Biochemist: A tryptophan on one of the target's loops offers a broad aromatic face to a binder. The protein is a NadR/Ttd14 AAA domain-containing protein from Bacteroidota.

Target sequence: MTNRVVITGAPGTGKSTILNLLEKRGYPIHPEMARALIAEQQDLGTDLVPWKNHADFGIELFKRQKEQYFNAQADAYNFYDRGVPDNLGYLRRDGLQNHALEEEAAGLFYHKEVFLTPPWEEIYGNDEVRWEDTQLMLEIHAALKDIYEFFGYQITEVPKLNPEERVLFILKRLGLK

Starting minibinder: SARERRRRRFDRVVRDLREGGRVPTLGELPGIYLYIFDDDDDDPDDEASEREERRELLEVLRELRERARR

Modelled complex:
């Protein structure tokens, strides 16, 4: 049985460290796709980046994420650094909901339990700049929760623990060792 | 170096944002943060530089918001 487990969260919530530790344990890891696409487009000099043309960027990112979905290692637990719904949630937040892509996404089946790394707002302190950054991350966190729940997934927030403990939490939820 | 690569990415995005003259939307921000601030950088000295660049980005966003209110 092939399992495609999504780990997602707002930027800066410790997701990469969790994925690196899972890779060291021998699990197939599927990397975040948006950064590479942006870097390629910047090198080509196009406007195909989120802050210039989010709608078309979202379509191209979806194509790459769909390809990644089908590249799962058979009969294994695969861990995905974000999933197709991440992209779609951001499009919705911009008033760019793409119903054709959402229809396609309904046929792409990730594991029912999606792991969401929360922002650590209590650690940021009272710095006005850090407060503003925290509010943005909380809005992104909410958007991610909303889109995955819309597609019928169960969101499980990863507790605010050290990285090894966070990995063990995820593996225990999946019945893995 | 990872620090130098991140600084170049930061400069590219900030230039684009200033030239565009509008506030990025909530749906555009994740791509901006992901492109500039790749989470796979583990250098402790790099964390202080990254924190400063996050502050600089927020100041640019504030600048753009103030410009938009005029």
């Amino acid at each position: 049985m092939t399992n495609r487990v999504v780990i997602t969260g707002a930027p800066g919530t410790g997701k990469s460290t969790i994925l690196n530790l899972l890779e060291k344990r021998g699990y197939p890891i599927h990397p975040e796709m948006a950064r590479a696409l942006i870097a390629e487009q910047q090198d080509l000099g196009t406007d195909l980046v989120p802050w210039k043309n989010h709608a078309d960027f979202g379509i191209e990112l979806f194509k790459r994420q769909k390809e990644q979905y089908f590249n799962a290692q058979a009969d294994a637990y695969n861990f995905y650094d974000r999933g197709v719904p991440d992209n779609l949630g951001y499009l919705r937040r911009d008033g760019l909901q793409n119903h054709a892509l959402e229809e396609e996404a309904a046929g792409l089946f990730y594991h029912k339990e999606v792991f969401l790394t929360p922002p650590w707002e209590e650690i940021y302190g009272n710095d006005e700049v850090r407060w503003e950054d925290t509010q943005l991350m909380l809005e992104i966190h909410a958007a991610l929760k909303d889109i995955y729940e819309f597609f019928g997934y169960q969101i499980t927030e990863v507790p605010k623990l050290n990285p090894e403990e966070r990995v063990l939490f995820i593996l225990k939820r999946l019945g893995l060792k | 170096s990872a620090r130098e690569r991140r600084r170049r990415r930061f400069d590219r995005v900030v230039r684009d944002l200033r030239e565009g003259g509008r506030v990025p939307t909530l749906g555009e921000l994740p791509g901006i943060y992901l492109y500039i601030f790749d989470d796979d950088d583990d250098d402790p000295d790099d964390e202080a530089s990254e924190r400063e660049e996050r502050r600089e980005l927020l100041e640019v966003l504030r600048e753009l918001r103030e410009r938009a209110r005029r």

Structural biologist: That tryptophan is the target's W51, and the binder's first two helices meet around it. All structures and outcomes here are model predictions, so experiments might disagree.

Biochemist: The first step makes the binder replacements R12Q, D16N and R65Q. What happens?

Structural biologist: Predicted binding is far worse. Salt bridges from these positions to target D43, K52 and E132, respectively, all disappear. N16 still hydrogen-bonds to target W51, but neutral amides probably cannot replace the charge pairing.

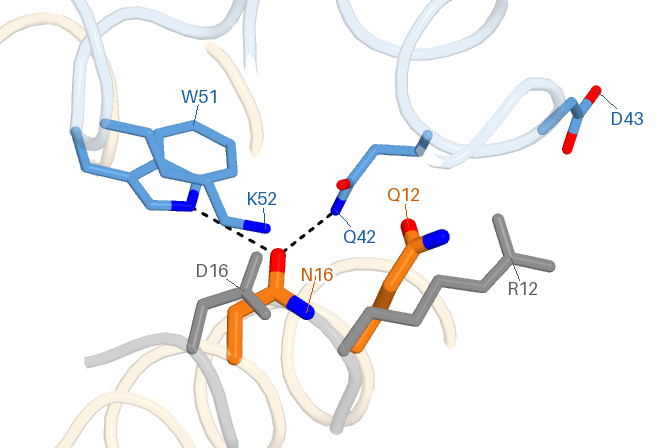
D16N and R12Q near target Q42, D43, W51 and K52, with old side chains gray, new ones orange and target residues blue. Dashes in these pictures mark polar contacts in a single prediction; the text counts only contacts that most of the models share.

Biochemist: What about R9I with R62K?

Structural biologist: The pair underperforms in silico. I9 finds target I38 and W51, while K62 pairs with target E128 instead of E132. The binder shifts, however, breaking its D16 salt bridge to target K52.

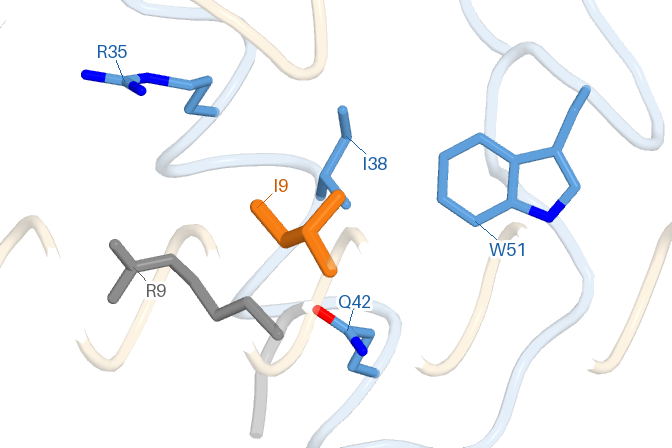
R9I with target R35, I38, Q42 and W51.

Biochemist: And D16E, Y35P and R51D?

Structural biologist: Predicted binding hardly changes, so the start remains the working design. E16 keeps the bridge to target K52. P35 gives up packing against target I38, A39, Q42 and W51, but D51 removes a like-charge encounter with target R130, which may compensate.

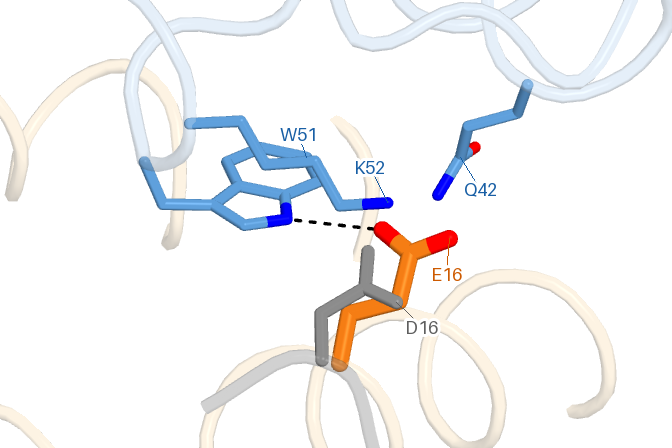
D16E beside target Q42, W51 and K52.

Biochemist: How do R9D, L26H and R62L fare?

Structural biologist: They are predicted to diminish binding. On the second helix, the more polar H26 only grazes target R93 and E139, where leucine packed. On the third, L62 cannot bridge to target E132.

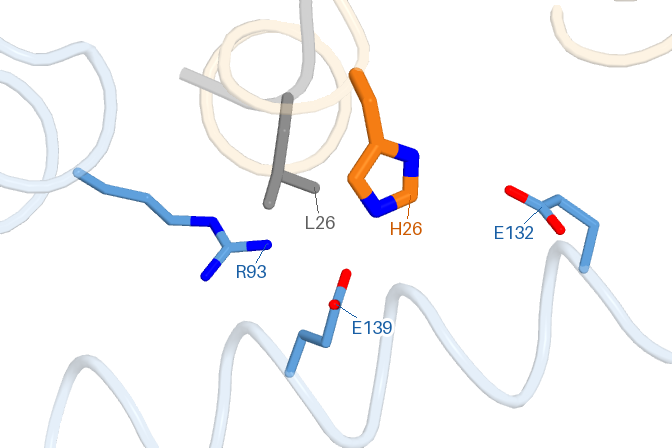
L26H near target R93 and E139, with the old binder overlaid on the new pose.

Biochemist: Next, Y33V and L61Y?

Structural biologist: These are computed to be strongly unfavorable. V33 touches target P11 and I140 but loses the tyrosine's contacts with target M137 and D133, perhaps being too short. Binder position 61 makes no lasting contact either way.

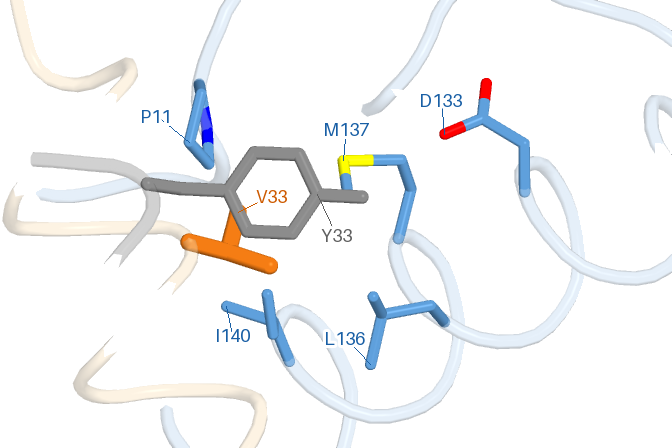
Y33V among target P11, D133, M137 and I140.

Biochemist: L34Q, R51W and R62Q?

Structural biologist: That design is predicted to bind worse. Q34 adds hydrogen bonds to target E32 and Y90, and the new tryptophan lies against target R130 and D133. Those gains apparently fail to offset losses that include position 62's bridge to target E132.

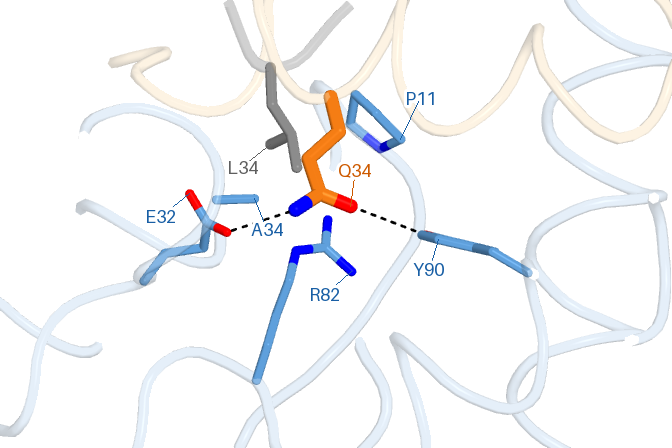
L34Q with target E32, R82 and Y90.

Biochemist: What do L26F and L34I do?

Structural biologist: They are predicted to boost binding, and both enter the working design. F26 keeps the leucine's contacts and extends to target L136, I140 and A143, a hydrophobic patch suited to a larger ring. I34 still rests against target E32 and R82. The ring looks the likelier cause, though neither replacement appears alone.

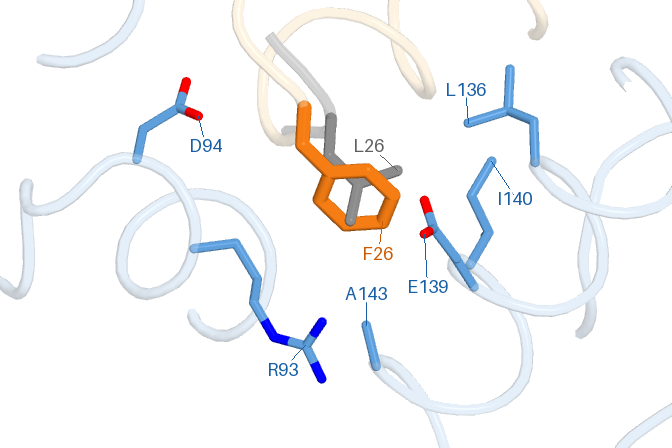
L26F against target R93, L136, E139, I140 and A143.

Biochemist: From there, G27Q and R62L?

Structural biologist: Computed binding is much worse. G27's backbone hydrogen bond to target D94 gives way to side-chain packing, suggesting that glycine permits a closer approach. L62 again forfeits the bridge to target E132.

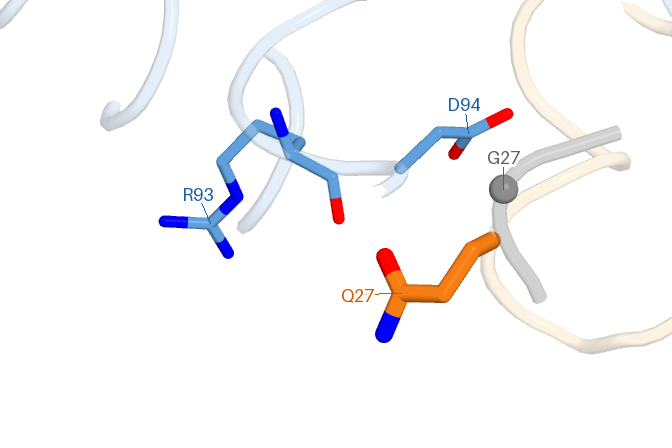
G27Q by target R93 and D94, with the old binder superimposed on the new pose.

Biochemist: How about L17K, E28Y and P30A?

Structural biologist: Together they underperform badly in silico. K17 still touches target W51, and A30 keeps the proline's partners, target Y90 and I140. The conspicuous change is at position 28: tyrosine retains target W51 but loses P50, H54 and a backbone hydrogen bond to D94.

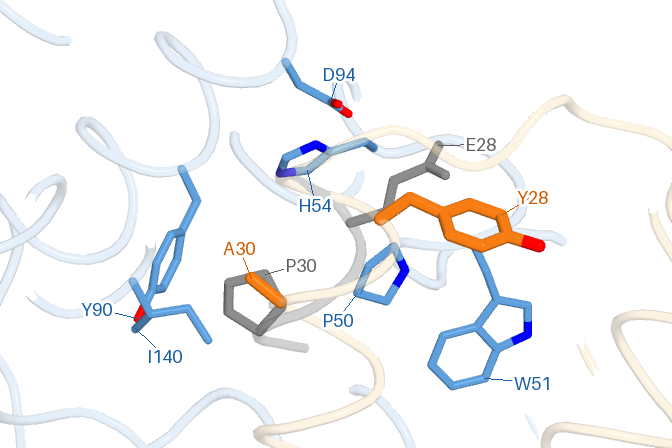
E28Y and P30A with target P50, W51, H54, Y90, D94 and I140.

Biochemist: R54K and L58F?

Structural biologist: The prediction is essentially unchanged, and neither is kept. K54 preserves the salt bridge to target D133. F58 touches target E132 but leaves V129 and D133.

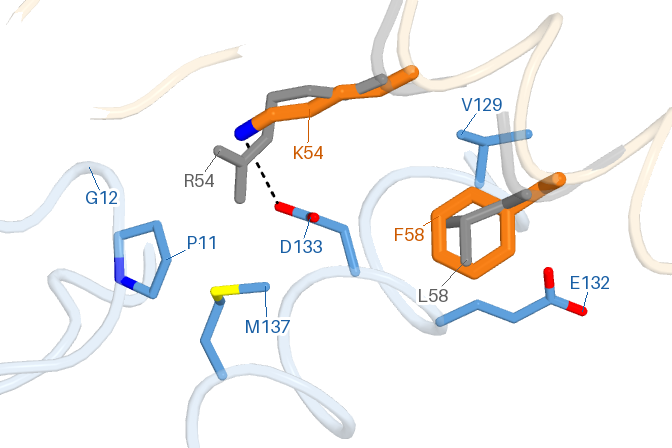
R54K and L58F near target V129, E132 and D133.

Biochemist: And E28Y paired with L58K?

Structural biologist: That is computed to be highly unfavorable. Y28 holds only target P50, and neighboring G27 loses its bond to target D94. K58 meets target E132 without a salt bridge and abandons V129 and D133.

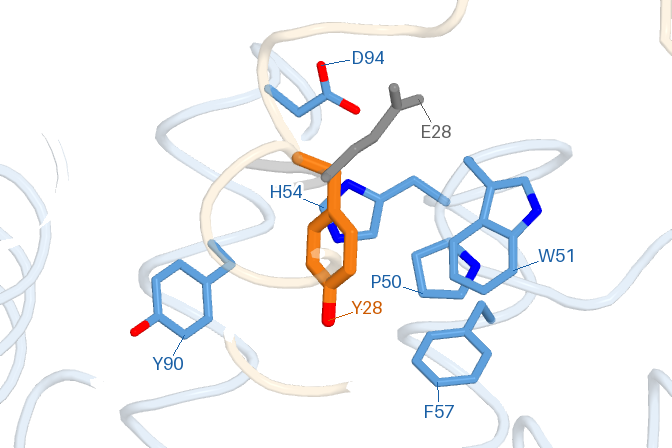
E28Y beside target P50, W51, H54 and D94.

Biochemist: What of E28L with Y33K?

Structural biologist: They are predicted to diminish binding sharply. L28 keeps only target W51, while K33 gains a bridge to target D133 but loses P11. Glutamate may fit position 28 better than these hydrophobic residues, despite the like charge of target D94.

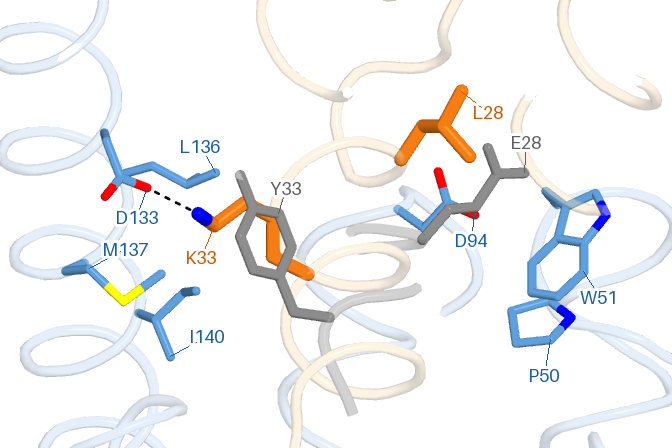
Y33K and E28L with target P50, W51, D94, D133, L136 and M137.

Biochemist: I32L and R51Y?

Structural biologist: They come out level in silico and are not carried forward. L32 packs against target W51 as isoleucine did. Y51 trades a salt bridge with target E122 for a hydrogen bond to D127 and packing on V129 and R130, seemingly an even exchange.

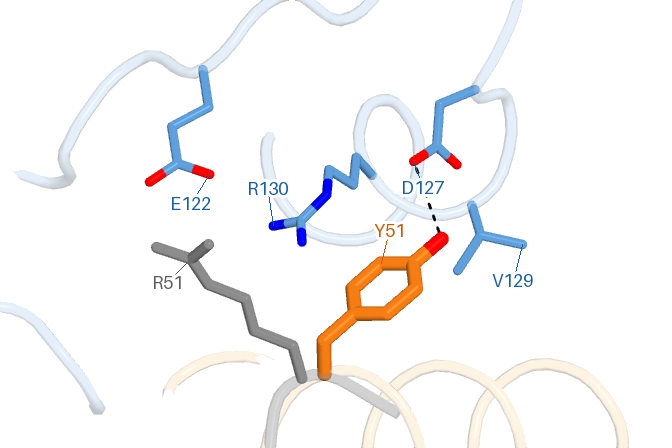
R51Y among target E122, D127, V129 and R130.

Biochemist: Then L17Y, R51Q and R62S?

Structural biologist: This version is predicted to bind far worse. Y17 stays on target W51, but Q51 and S62 drop the bridges to target E122 and E132. Binder E28 also slips off target P50 and H54, so the cause may be spread out.

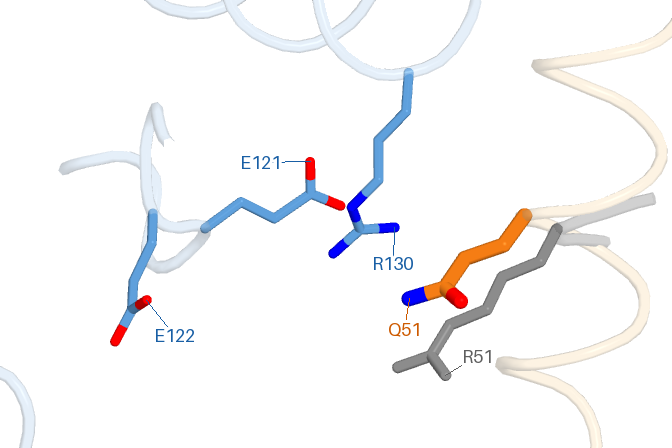
R51Q near target E121, E122 and R130.

Biochemist: What comes of P30A, Y33F and L58F?

Structural biologist: The combination outperforms the working design in silico and takes its place. A30 keeps target Y90 and I140, while F33 leaves target P11 but stays on L136 and M137. F58 now retains the leucine's contacts and adds target L136. Since L58F brought no predicted gain alongside R54K, the rings may work together around that target leucine, though no replacement is isolated.

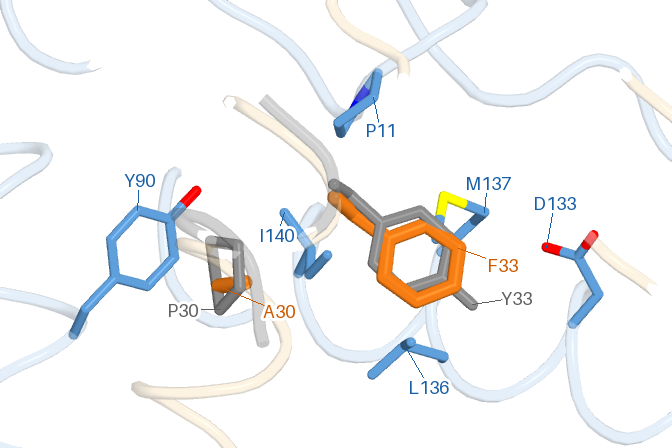
Y33F and P30A with target P11, Y90, L136, M137 and I140.

Biochemist: On that background, L29W, I34K and F37D?

Structural biologist: They are computed to be very unfavorable. Bulky W29 scarcely reaches target L136, where leucine packed. K34 loses a backbone hydrogen bond to target R35 and puts positive charge beside target R82, a plausible penalty. D37 touches target P11.

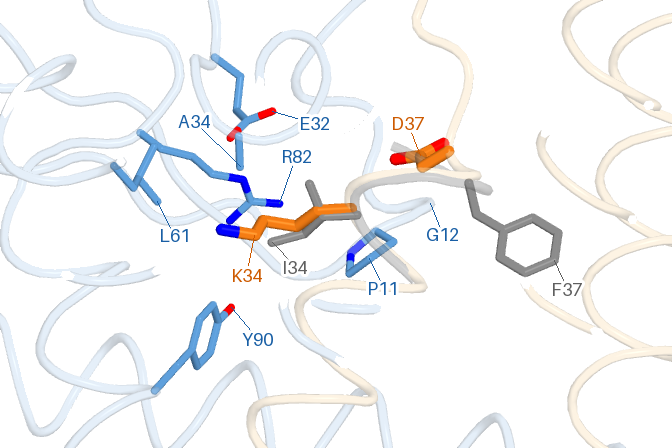
I34K and F37D near target P11, G12, R82 and Y90.

Biochemist: D16E, F26Y and I32T?

Structural biologist: Predicted binding drops steeply. Y26 hydrogen-bonds to the target backbone at E139 and I140 but loses Y90 and A143. The smaller, polar T32 nearly lets go of target W51, and this time E16 lacks the bridge to target K52.

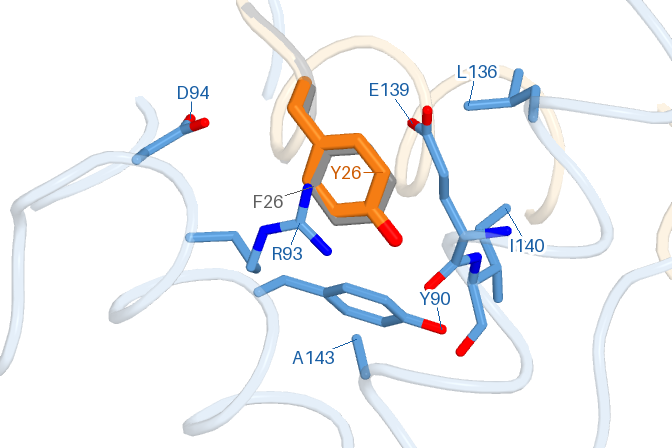
F26Y with target Y90, R93, E139, I140 and A143.

Biochemist: And A30P with F58R?

Structural biologist: The pair is predicted to bind much worse, and the binder shifts. The restored proline misses target Y90. R58 bridges to target E132 and D133 but leaves V129 and L136, suggesting that packing matters more than charge here.

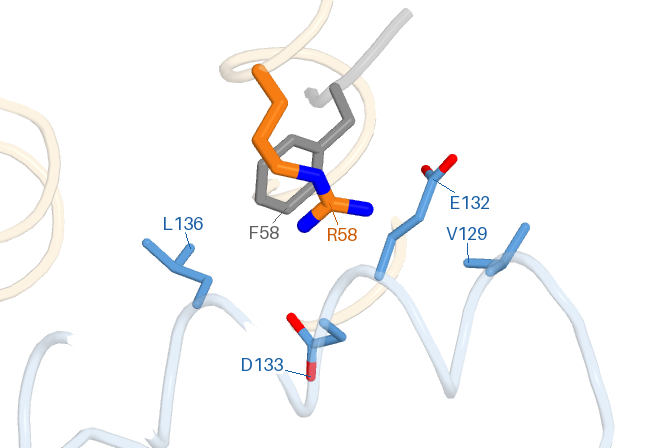
F58R beside target V129, E132, D133 and L136.

Biochemist: Which design is best overall?

Structural biologist: The one carrying L26F, P30A, Y33F, L34I and L58F. It is predicted to bind better than the start, with a confidently modelled interface.

Final sequence: SARERRRRRFDRVVRDLREGGRVPTFGELAGIFIYIFDDDDDDPDDEASEREERRELFEVLRELRERARR

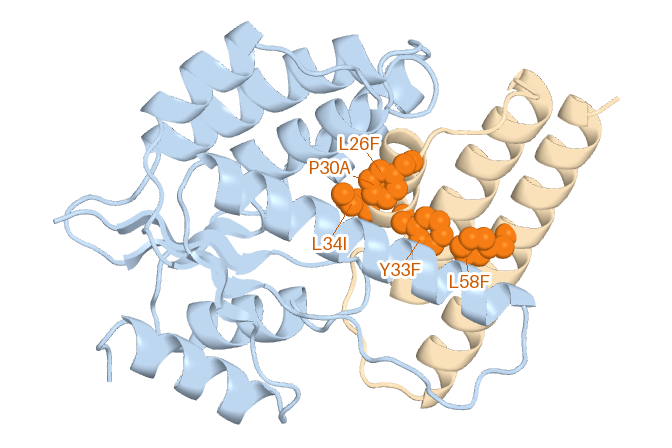
The final complex, with the target pale blue, the binder pale orange and side chains that differ from the start as orange spheres.

Biochemist: So what does this target want from a binder?

Structural biologist: The predictions favor covering two hydrophobic areas, although grouped replacements leave individual roles uncertain. Target W51 is surrounded by binder V13, L17 and I32. The target helix bearing L136, M137, I140 and A143 takes phenylalanines at binder positions 26, 33 and 58, with leucine at 29 and a compact residue at 30. Nearby, isoleucine at 34 suits target R82 and Y90.

Polar contacts frame that core. The predictions favor keeping binder G27 and E28 by target D94, an acid at 16 for target K52, a positive charge at 54 for target D133, and arginines at 62 and 65 for target E132. Every design replacing binder E28 or R62 underperforms in silico, whereas position 51 looks more tolerant.

They argue against a small or charged side chain at 33, positive charge at 34 or 58, and trading hydrophobic packing at 26 or 32 for polar groups, even when new hydrogen bonds or salt bridges appear.